The target is cell division protein ZapC from Idiomarina loihiensis: MESESHWLWLFNTESGKLSVKLSDTDVFDTPYKPSQLVNIHFNEQMMDIEDATTFQIVSETLEAYPADKMPCAPQNAALNATAWCRFGRPQMPQSWHFQKSDISEWPLERRLCELNSGFDQGLFLILDTDDEFATCLLLSEGMQLSAIKSLRQYHVIKVTLNRLLPATVDLALSAQSNWGQQLA

The starting antibody Fv, numbered sequentially along each chain: VH: QVQLVQSGAEVKKPGASVKLSCKASGYTFTEYYINWVRQAPGKGLEWIARIYPGSGSTYYNEKFKGRATLTADKSTSTAYMQLSSLRSEDTAVYFCARDTPAYWLKAYFDYWGQGTTVTVSS VL: DIVMTQSPSSLSASVGDRVTITCKASQGISSYVAWYQQKPGKAPKALIYSASTLQSGVPDRFTGSGSGTDFTLTISSLQPEDFADYFCQQHNSYPLTFGGGTKVEIK

Structure prediction before any mutation:
């Protein structure tokens, strides 16, 4: 766990910026404003073992997809996901932006979903879910929600489960896996 | 000092029901999942179901759907599992186990209760 | 359901030996494997989660490795307190499933 064990959370109180110090010369800035965050009373703070493990797992999950099927660098998504899991303020649901589905349960292994606003359909990483809600981080470069509102990449929105759609990349891979098993 | 303390051994006849308890202490009960796992004599482990006490949300292994019912009492920090229509193959040690709150790391069990032996004899 | 095939089912070893236990998943599960130790009459104890992350308080002679379908638990220098049953568990998808276990015996 070499790289993650040396990474530091940085919080700059003047700029309000949450960042990860990756090395003496490399700093990764998250896009989150202080109003979106909690537990930011530090200048520097070591990433703990759970943070490092979360980053590794999210990275590996996203790296398992072909690069041409992903709208983002897996490392960047994993850093933002880890930051939100650690420091993100609980979200109020905003399901009204999205069209309904018939889903009432979401399988544990489905880490990706899509949401459809009627204007766009975006790919999201699921950060958390329960029987009612999913907290989703946008992986697509941007998503129009209404005539005048957009969601930026890596920003987080909470929705009821009946807004979730299976990710297209997962449907294609599932069909490929079943087909591949027969070719042995 | 996380601790899960389970109810005492049960002896039941086929067709009966049993309700097992799991009292949690040393952490915030509503913030962690509680899972139920059983182990028949000389056999491996079998996952039954889990509950999120904060919401009462449940998810069941299909093998136990219709027979197992999970509940939680937030005021006493106690999770319950009821298993109905008992058969001799339900004879096992039943464990409750805590599931970590870290979303991407969840579904493994960091703390376990001591187990409750249920014997179903005809 | 994801089948976890654990091997060997038992082994005999001496204090100081290096012990390797394997689990194979019936399909890809990324790194979502946990390992447990269970002593007779006791509840399982978590050793490792996410394939290689050591649970707090577990000695560093325990190491986990693997991804995809093939996973290993290694005990680098067996101690008297390590004679026990060991189980792998996938935590990728429901239903959660366990390997059949490996009994590690003295001698």
């Amino acid at each position: 766990m070499e790289s993650e064990s040396h990474w530091l959370w940085l919080f700059n109180t003047e700029s309000g910026k949450l960042s990860v110090k990756l090395s003496d010369t490399d700093v990764f800035d998250t896009p989150y404003k202080p109003s979106q965050l909690v537990n930011i009373h530090f200048n520097e703070q070591m990433m703990d073992i759970e943070d490092a493990t979360t980053f590794q797992i999210v990275s590996e999950t996203l790296e398992a997809y072909p690069a041409d099927k992903m709208p983002c660098a897996p490392q960047n998504a994993a850093l933002n996901a880890t930051a939100w899991c650690r420091f993100g303020r609980p979200q109020m649901p905003q399901s009204w932006h999205f069209q309904k589905s018939d889903i009432s349960e979401w399988p544990l292994e489905r880490r990706l979903c899509e949401l459809n606003s009627g204007f766009d359909q975006g790919l999201f990483l699921i950060l958390d879910t329960d029987d009612e809600f999913a907290t989703c981080l946008l992986l697509s470069e941007g998503m129009q929600l209404s005539a005048i509102k957009s969601l930026r990449q890596y920003h987080v929105i909470k929705v009821t489960l009946n807004r979730l759609l299976p990710a297209t990349v997962d449907l294609a891979l599932s069909a490929q896996s079943n087909w591949g098993q027969q070719l042995a | 000092q996380v601790q899960l303390v389970q109810s005492g051994a049960e002896v039941k006849k086929p067709g009966a029901s049993v309700k097992l308890s799991c009292k949690a202490s040393g952490y915030t009960f509503t913030e962690y999942y509680i899972n139920w796992v059983r182990q028949a004599p000389g056999k491996g482990l079998e996952w039954i179901a889990r509950i999120y006490p904060g919401s009462g949300s449940t998810y069941y292994n299909e093998k136990f759907k219709g027979r197992a019912t999970l509940t939680a009492d937030k005021s006493t920090s106690t999770a319950y599992m009821q298993l109905s229509s008992l058969r001799s193959e339900d004879t096992a040690v039943y464990f409750c186990a805590r599931d970590t709150p870290a979303y991407w790391l969840k579904a493994y069990f960091d703390y376990w209760g001591q187990g409750t032996t249920v014997t179903v004899s005809s | 359901d994801i089948v976890m095939t654990q091997s060997p089912s038992s082994l005999s070893a001496s204090v100081g030996d290096r012990v390797t236990i394997t689990c194979k998943a019936s399909q890809g599960i990324s790194s979502y494997v946990a390992w447990y130790q269970q002593k007779p009459g006791k509840a399982p104890k978590a050793l490792i989660y996410s394939a290689s992350t050591l649970q707090s308080g577990v000695p560093d002679r325990f190491t986990g490795s693997g991804s995809g379908t093939d996973f290993t638990l290694t005990i680098s220098s067996l101690q008297p307190e390590d004679f026990a049953d060991y189980f792998c568990q996938q935590h990728n998808s429901y239903p959660l499933t366990f390997g059949g276990g490996t009994k590690v015996e003295i001698k």

All structures and effects on binding described here are computed predictions, not measurements.

## Mutant 1

Problem: What does heavy-chain L105→F/A107→G, in CDR-H3, do to the starting design?

Solution: The modelled interaction gets much weaker, so the start remains the baseline. Heavy-chain L105 originally rests against ZapC's helical E50 and T53, while heavy-chain A107 grazes target L108. The mutant cannot be placed reliably, leaving the cause unclear.

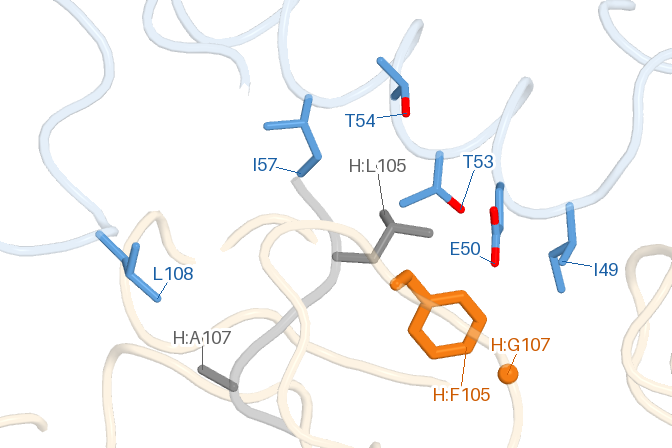
Heavy-chain L105→F/A107→G near target E50, T53 and L108, with old side chains gray, new ones orange and target residues blue. In every panel, a dashed line is a polar contact in that particular model; the text counts only contacts that most of the models share.

## Mutant 2

Problem: How does light-chain S50→A, in CDR-L2, fare?

Solution: It brings a predicted gain and becomes the baseline. Serine only brushes target T53 and I57, whereas alanine settles against I57. Dropping the hydroxyl probably suits this hydrophobic patch of helix.

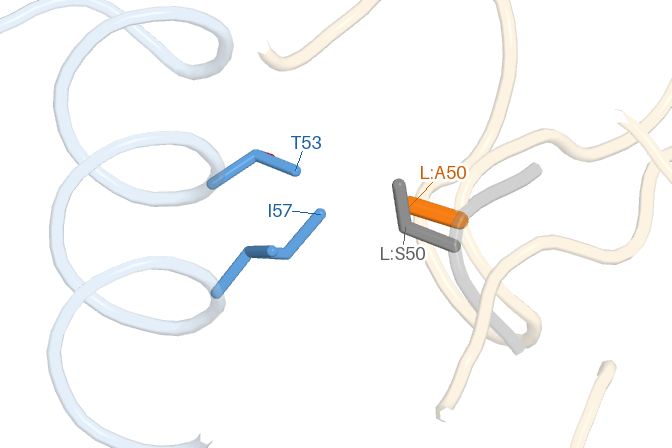
Light-chain S50→A beside target T53 and I57.

## Mutant 3

Problem: What follows from heavy-chain A102→S, in CDR-H3?

Solution: The modelled interaction gets stronger, and the change is kept. Neither residue holds a contact with ZapC, but neighbouring heavy-chain Y103 now lies against target T129. The benefit may come indirectly, through loop shape.

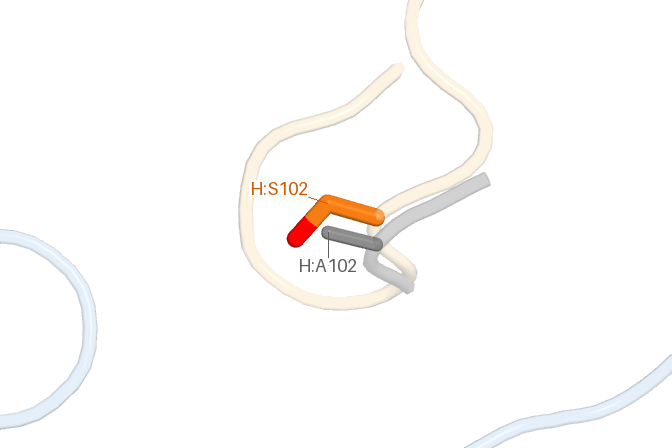
Heavy-chain A102→S, with no target residue near enough to draw.

## Mutant 4

Problem: What happens with heavy-chain S57→Y/S102→R/K106→R plus light-chain L96→Y?

Solution: A large predicted loss leaves the baseline in place. On the heavy chain, Y57 trades serine's hydrogen bond to target D131 for packing against D130 and D131. Heavy-chain R102 gains salt bridges to target E50 and D51 and a hydrogen bond to T54. Light-chain Y96 newly reaches target L108.

Heavy-chain R106 keeps lysine's contact with L108 and bonds to its backbone, but sits near the target's positively charged R111. Meanwhile, heavy-chain Y103 loses target R111 and T129. Repulsion and a disturbed loop may outweigh the additions, though this mutant cannot single out one change.

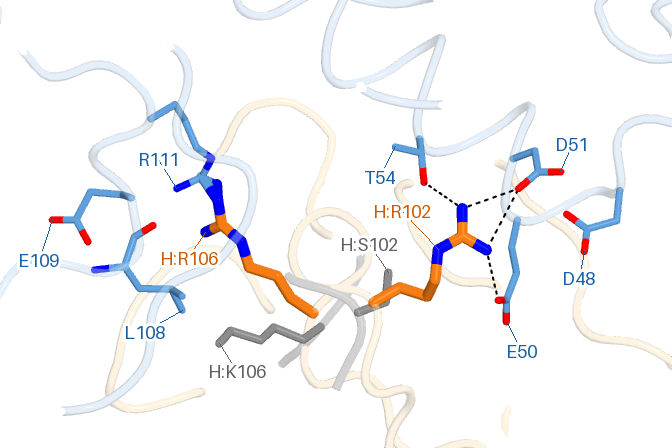
Heavy-chain S102→R/K106→R among target E50, D51, T54, L108 and R111.

## Mutant 5

Problem: What does light-chain L96→Y, in CDR-L3, do alone?

Solution: The modelled interaction weakens sharply, and the baseline stands. Tyrosine meets target L108 where leucine has no lasting contact, and heavy-chain Y103 and W104 add contacts too. However, heavy-chain K106 ends up near the like charge of target R111. In these surroundings, the bulkier ring may push CDR-H3 into a less favorable arrangement.

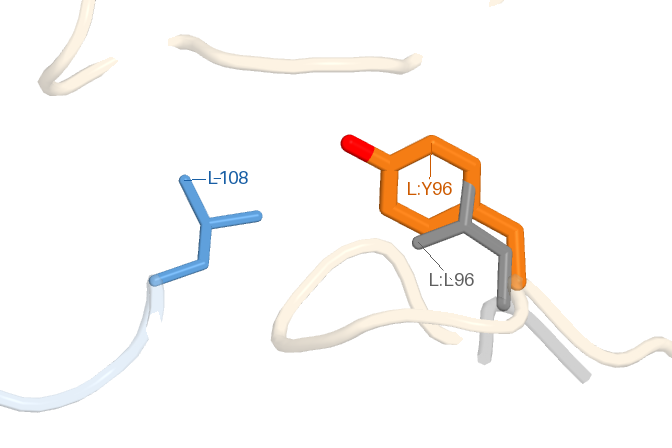
Light-chain L96→Y beside target L108.

## Mutant 6

Problem: How does heavy-chain S102→R with light-chain V33→L/L96→Y compare?

Solution: The predicted loss is large, and nothing is kept. None of the replaced residues touches ZapC consistently, and the mutant's position is too uncertain to read contacts from. Light-chain Y96 is a plausible contributor, given its effect alone.

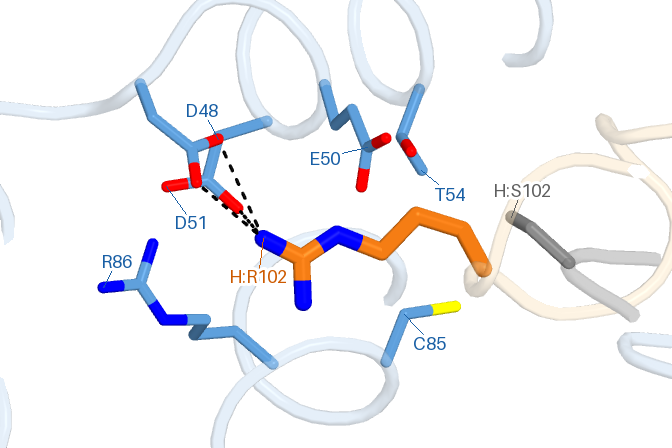
Heavy-chain S102→R near target E50, D51 and T54.

## Mutant 7

Problem: What comes of heavy-chain A107→G/Y108→W with light-chain L96→Y?

Solution: A slight predicted gain makes this the baseline. Light-chain Y96 again meets target L108, while heavy-chain K106 loosens from it and heavy-chain G107 lacks alanine's glancing touch. Heavy-chain position 108 has no persistent target contact before or after.

The heavy-chain pair evidently offsets the tyrosine's cost, perhaps because glycine makes room for the ring, but their separate roles are unknown.

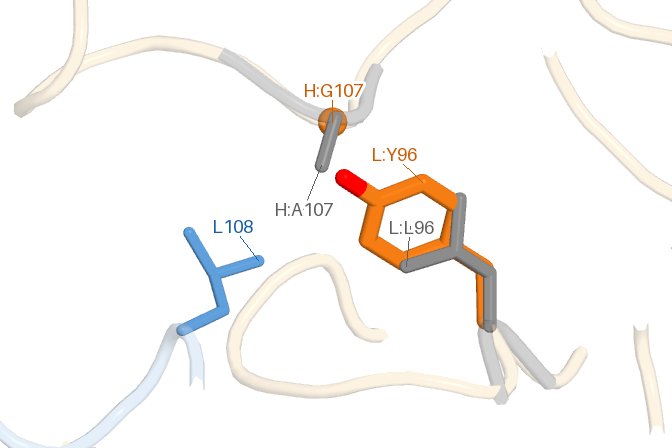
Light-chain L96→Y and heavy-chain A107→G around target L108.

## Mutant 8

Problem: What is the effect of heavy-chain G54→S/S55→R, in CDR-H2?

Solution: Predicted binding is about the same, so the baseline holds. Heavy-chain position 54 stays off the target. Unlike serine, heavy-chain R55 reaches ZapC's acidic loop, forming salt bridges with D130 and E132 and touching F133. Light-chain Y32 and A50 lose their packing against target R111 and I57, respectively, possibly cancelling the benefit.

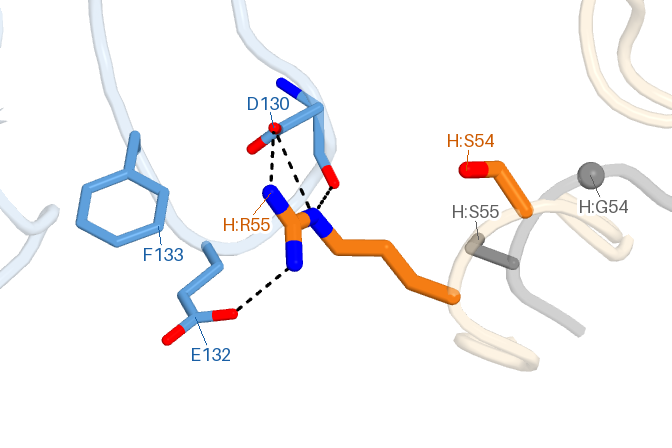
Heavy-chain G54→S/S55→R near target D130, E132 and F133.

## Mutant 9

Problem: How does the baseline respond to heavy-chain S102→R/K106→R?

Solution: The modelled interaction hardly shifts, and neither change is kept. Heavy-chain R102 adds salt bridges to target E50 and D51, and heavy-chain R106 swaps a faint touch on target L108 for a salt bridge to D128. Heavy-chain Y103 loses target T129, however. Exposed charge pairs may also barely repay the cost of shedding water.

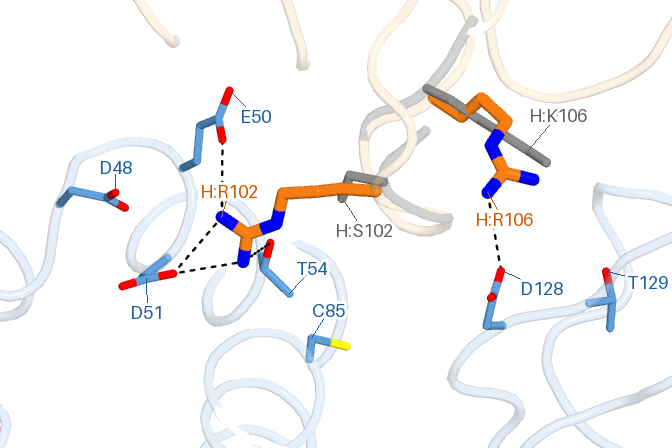
Heavy-chain S102→R/K106→R with target E50, D51, D128 and T129.

## Mutant 10

Problem: Where does light-chain S31→K/T53→S lead?

Solution: Predicted binding stays roughly level, and the baseline is retained. Light-chain K31 replaces a hydrogen bond to target E60 with a salt bridge. Light-chain S53, like threonine, touches target I49 and hydrogen-bonds to target T53. Lost packing by light-chain Y32, A50 and Y96 may offset the new charge pair.

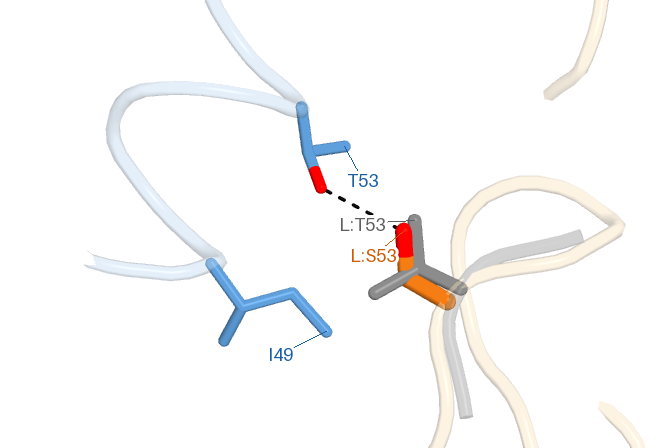
Light-chain T53→S beside target I49 and T53.

## Mutant 11

Problem: What about heavy-chain S102→R with light-chain Q55→Y?

Solution: There is no clear predicted gain or loss, so both are set aside. The arginine again pairs with target E50 and D51, while light-chain position 55 engages ZapC with neither side chain. Light-chain A50 slips off target I57, perhaps balancing the added contacts.

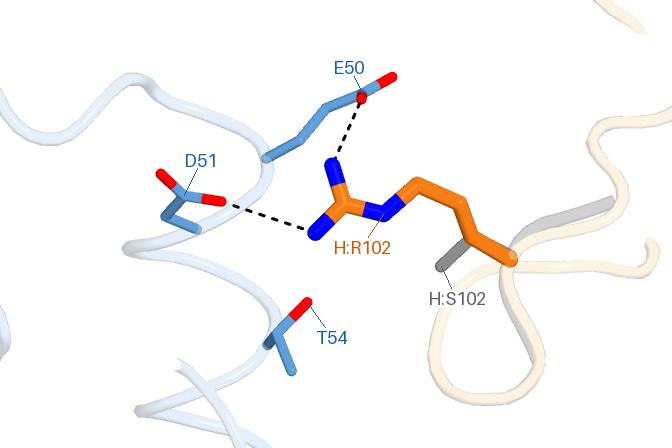
Heavy-chain S102→R facing target E50, D51 and T54.

## Mutant 12

Problem: What results from heavy-chain S55→R/S57→Y/K106→R?

Solution: The modelled interaction gets slightly stronger, and all three enter the baseline. Heavy-chain R55 gains a salt bridge to target E132. Heavy-chain Y57 exchanges serine's bond to target D131 for packing along D130 to E132 and a hydrogen bond to E132. Where lysine skims target L108, heavy-chain R106 pairs with target D128 and bonds to the T129 backbone.

Unchanged heavy-chain R50 also gains a salt bridge to target D131. Matching this acidic stretch at several points probably helps, though no single change can take the credit.

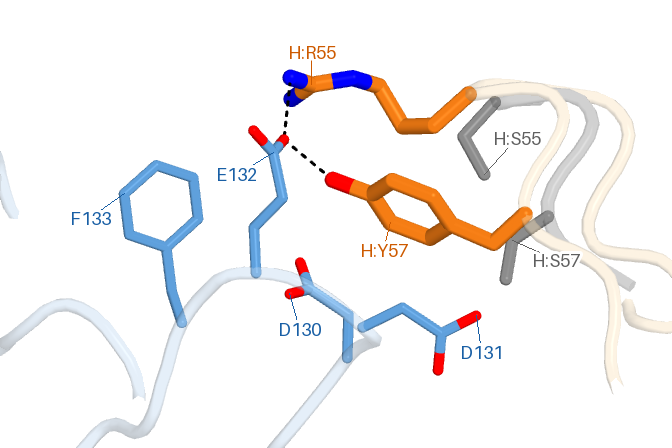
Heavy-chain S55→R/S57→Y along target D130, D131, E132 and F133.

## Mutant 13

Problem: How does heavy-chain R50→N/Y57→R fare?

Solution: It gives a large predicted loss and is dropped. The changes remove both the arginine paired with target D131 and the ring covering D130 to E132. That may unseat CDR-H2, but there is no dependable placement of the mutant to show it.

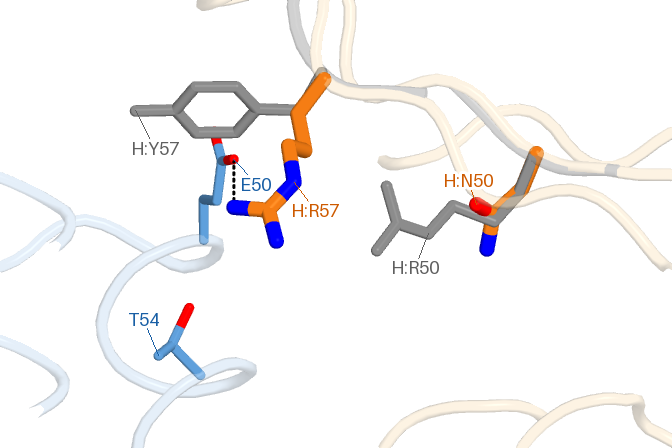
Heavy-chain R50→N/Y57→R near target E50 and T54, with the old binder overlaid on the new pose.

## Mutant 14

Problem: What does heavy-chain L105→N do?

Solution: The modelled interaction gets weaker, so leucine stays. Asparagine still touches target T53 and adds a hydrogen bond to T54, but gives up packing against E50. Heavy-chain Y57 also loses packing with target E132. This helix face seems to prefer leucine's nonpolar surface to extra hydrogen bonds.

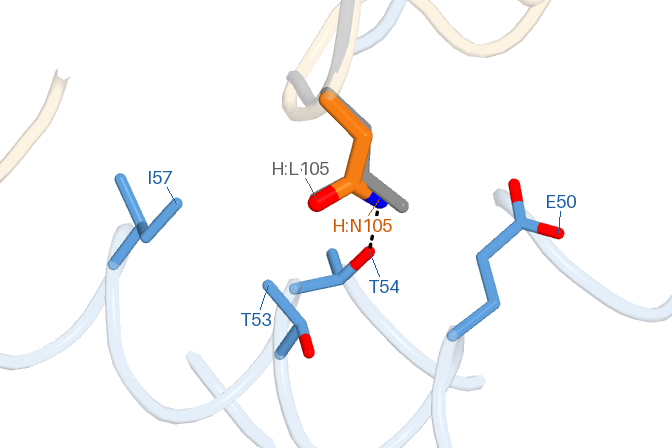
Heavy-chain L105→N against target E50, T53, T54 and I57.

## What the predictions favor

Mutant 12 is the best overall, a large predicted gain over the start. It carries heavy-chain S55→R/S57→Y/A102→S/K106→R/A107→G/Y108→W and light-chain S50→A/L96→Y.

Its sequence: VH: QVQLVQSGAEVKKPGASVKLSCKASGYTFTEYYINWVRQAPGKGLEWIARIYPGRGYTYYNEKFKGRATLTADKSTSTAYMQLSSLRSEDTAVYFCARDTPSYWLRGWFDYWGQGTTVTVSS VL: DIVMTQSPSSLSASVGDRVTITCKASQGISSYVAWYQQKPGKAPKALIYAASTLQSGVPDRFTGSGSGTDFTLTISSLQPEDFADYFCQQHNSYPYTFGGGTKVEIK

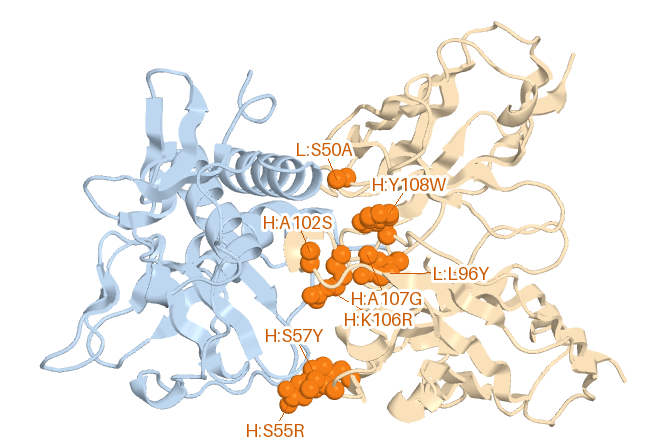
The final complex, with ZapC pale blue, the binder pale orange and side chains that differ from the start as orange spheres.

The modelled interface centres on two aromatics, neither varied here. Heavy-chain W104 lies between ZapC's helix (I57, V58, T61) and strand (L125 to L127), while heavy-chain Y103 covers target L108, R111 and I126 to D128.

Along the helix, the predictions favor leucine at heavy-chain 105 and small, nonpolar alanine at light-chain 50, supported by the light-chain Y32 ring and hydrogen bonds from light-chain S31 and T53. At the acidic stretch from target D128 to E132, they favor heavy-chain arginines at 50, 55 and 106 together with tyrosine at 57. Light-chain Y94 and Y96 cover target L108, but Y96 is favored only alongside heavy-chain G107 and W108.

The predictions argue against asparagine at heavy-chain 105, replacing heavy-chain R50 and Y57 together, and probably crowding positive charge near target R111. Extra salt bridges to target E50, D51 or E60 bring no predicted gain in the combinations tried, each of which gives up packing elsewhere.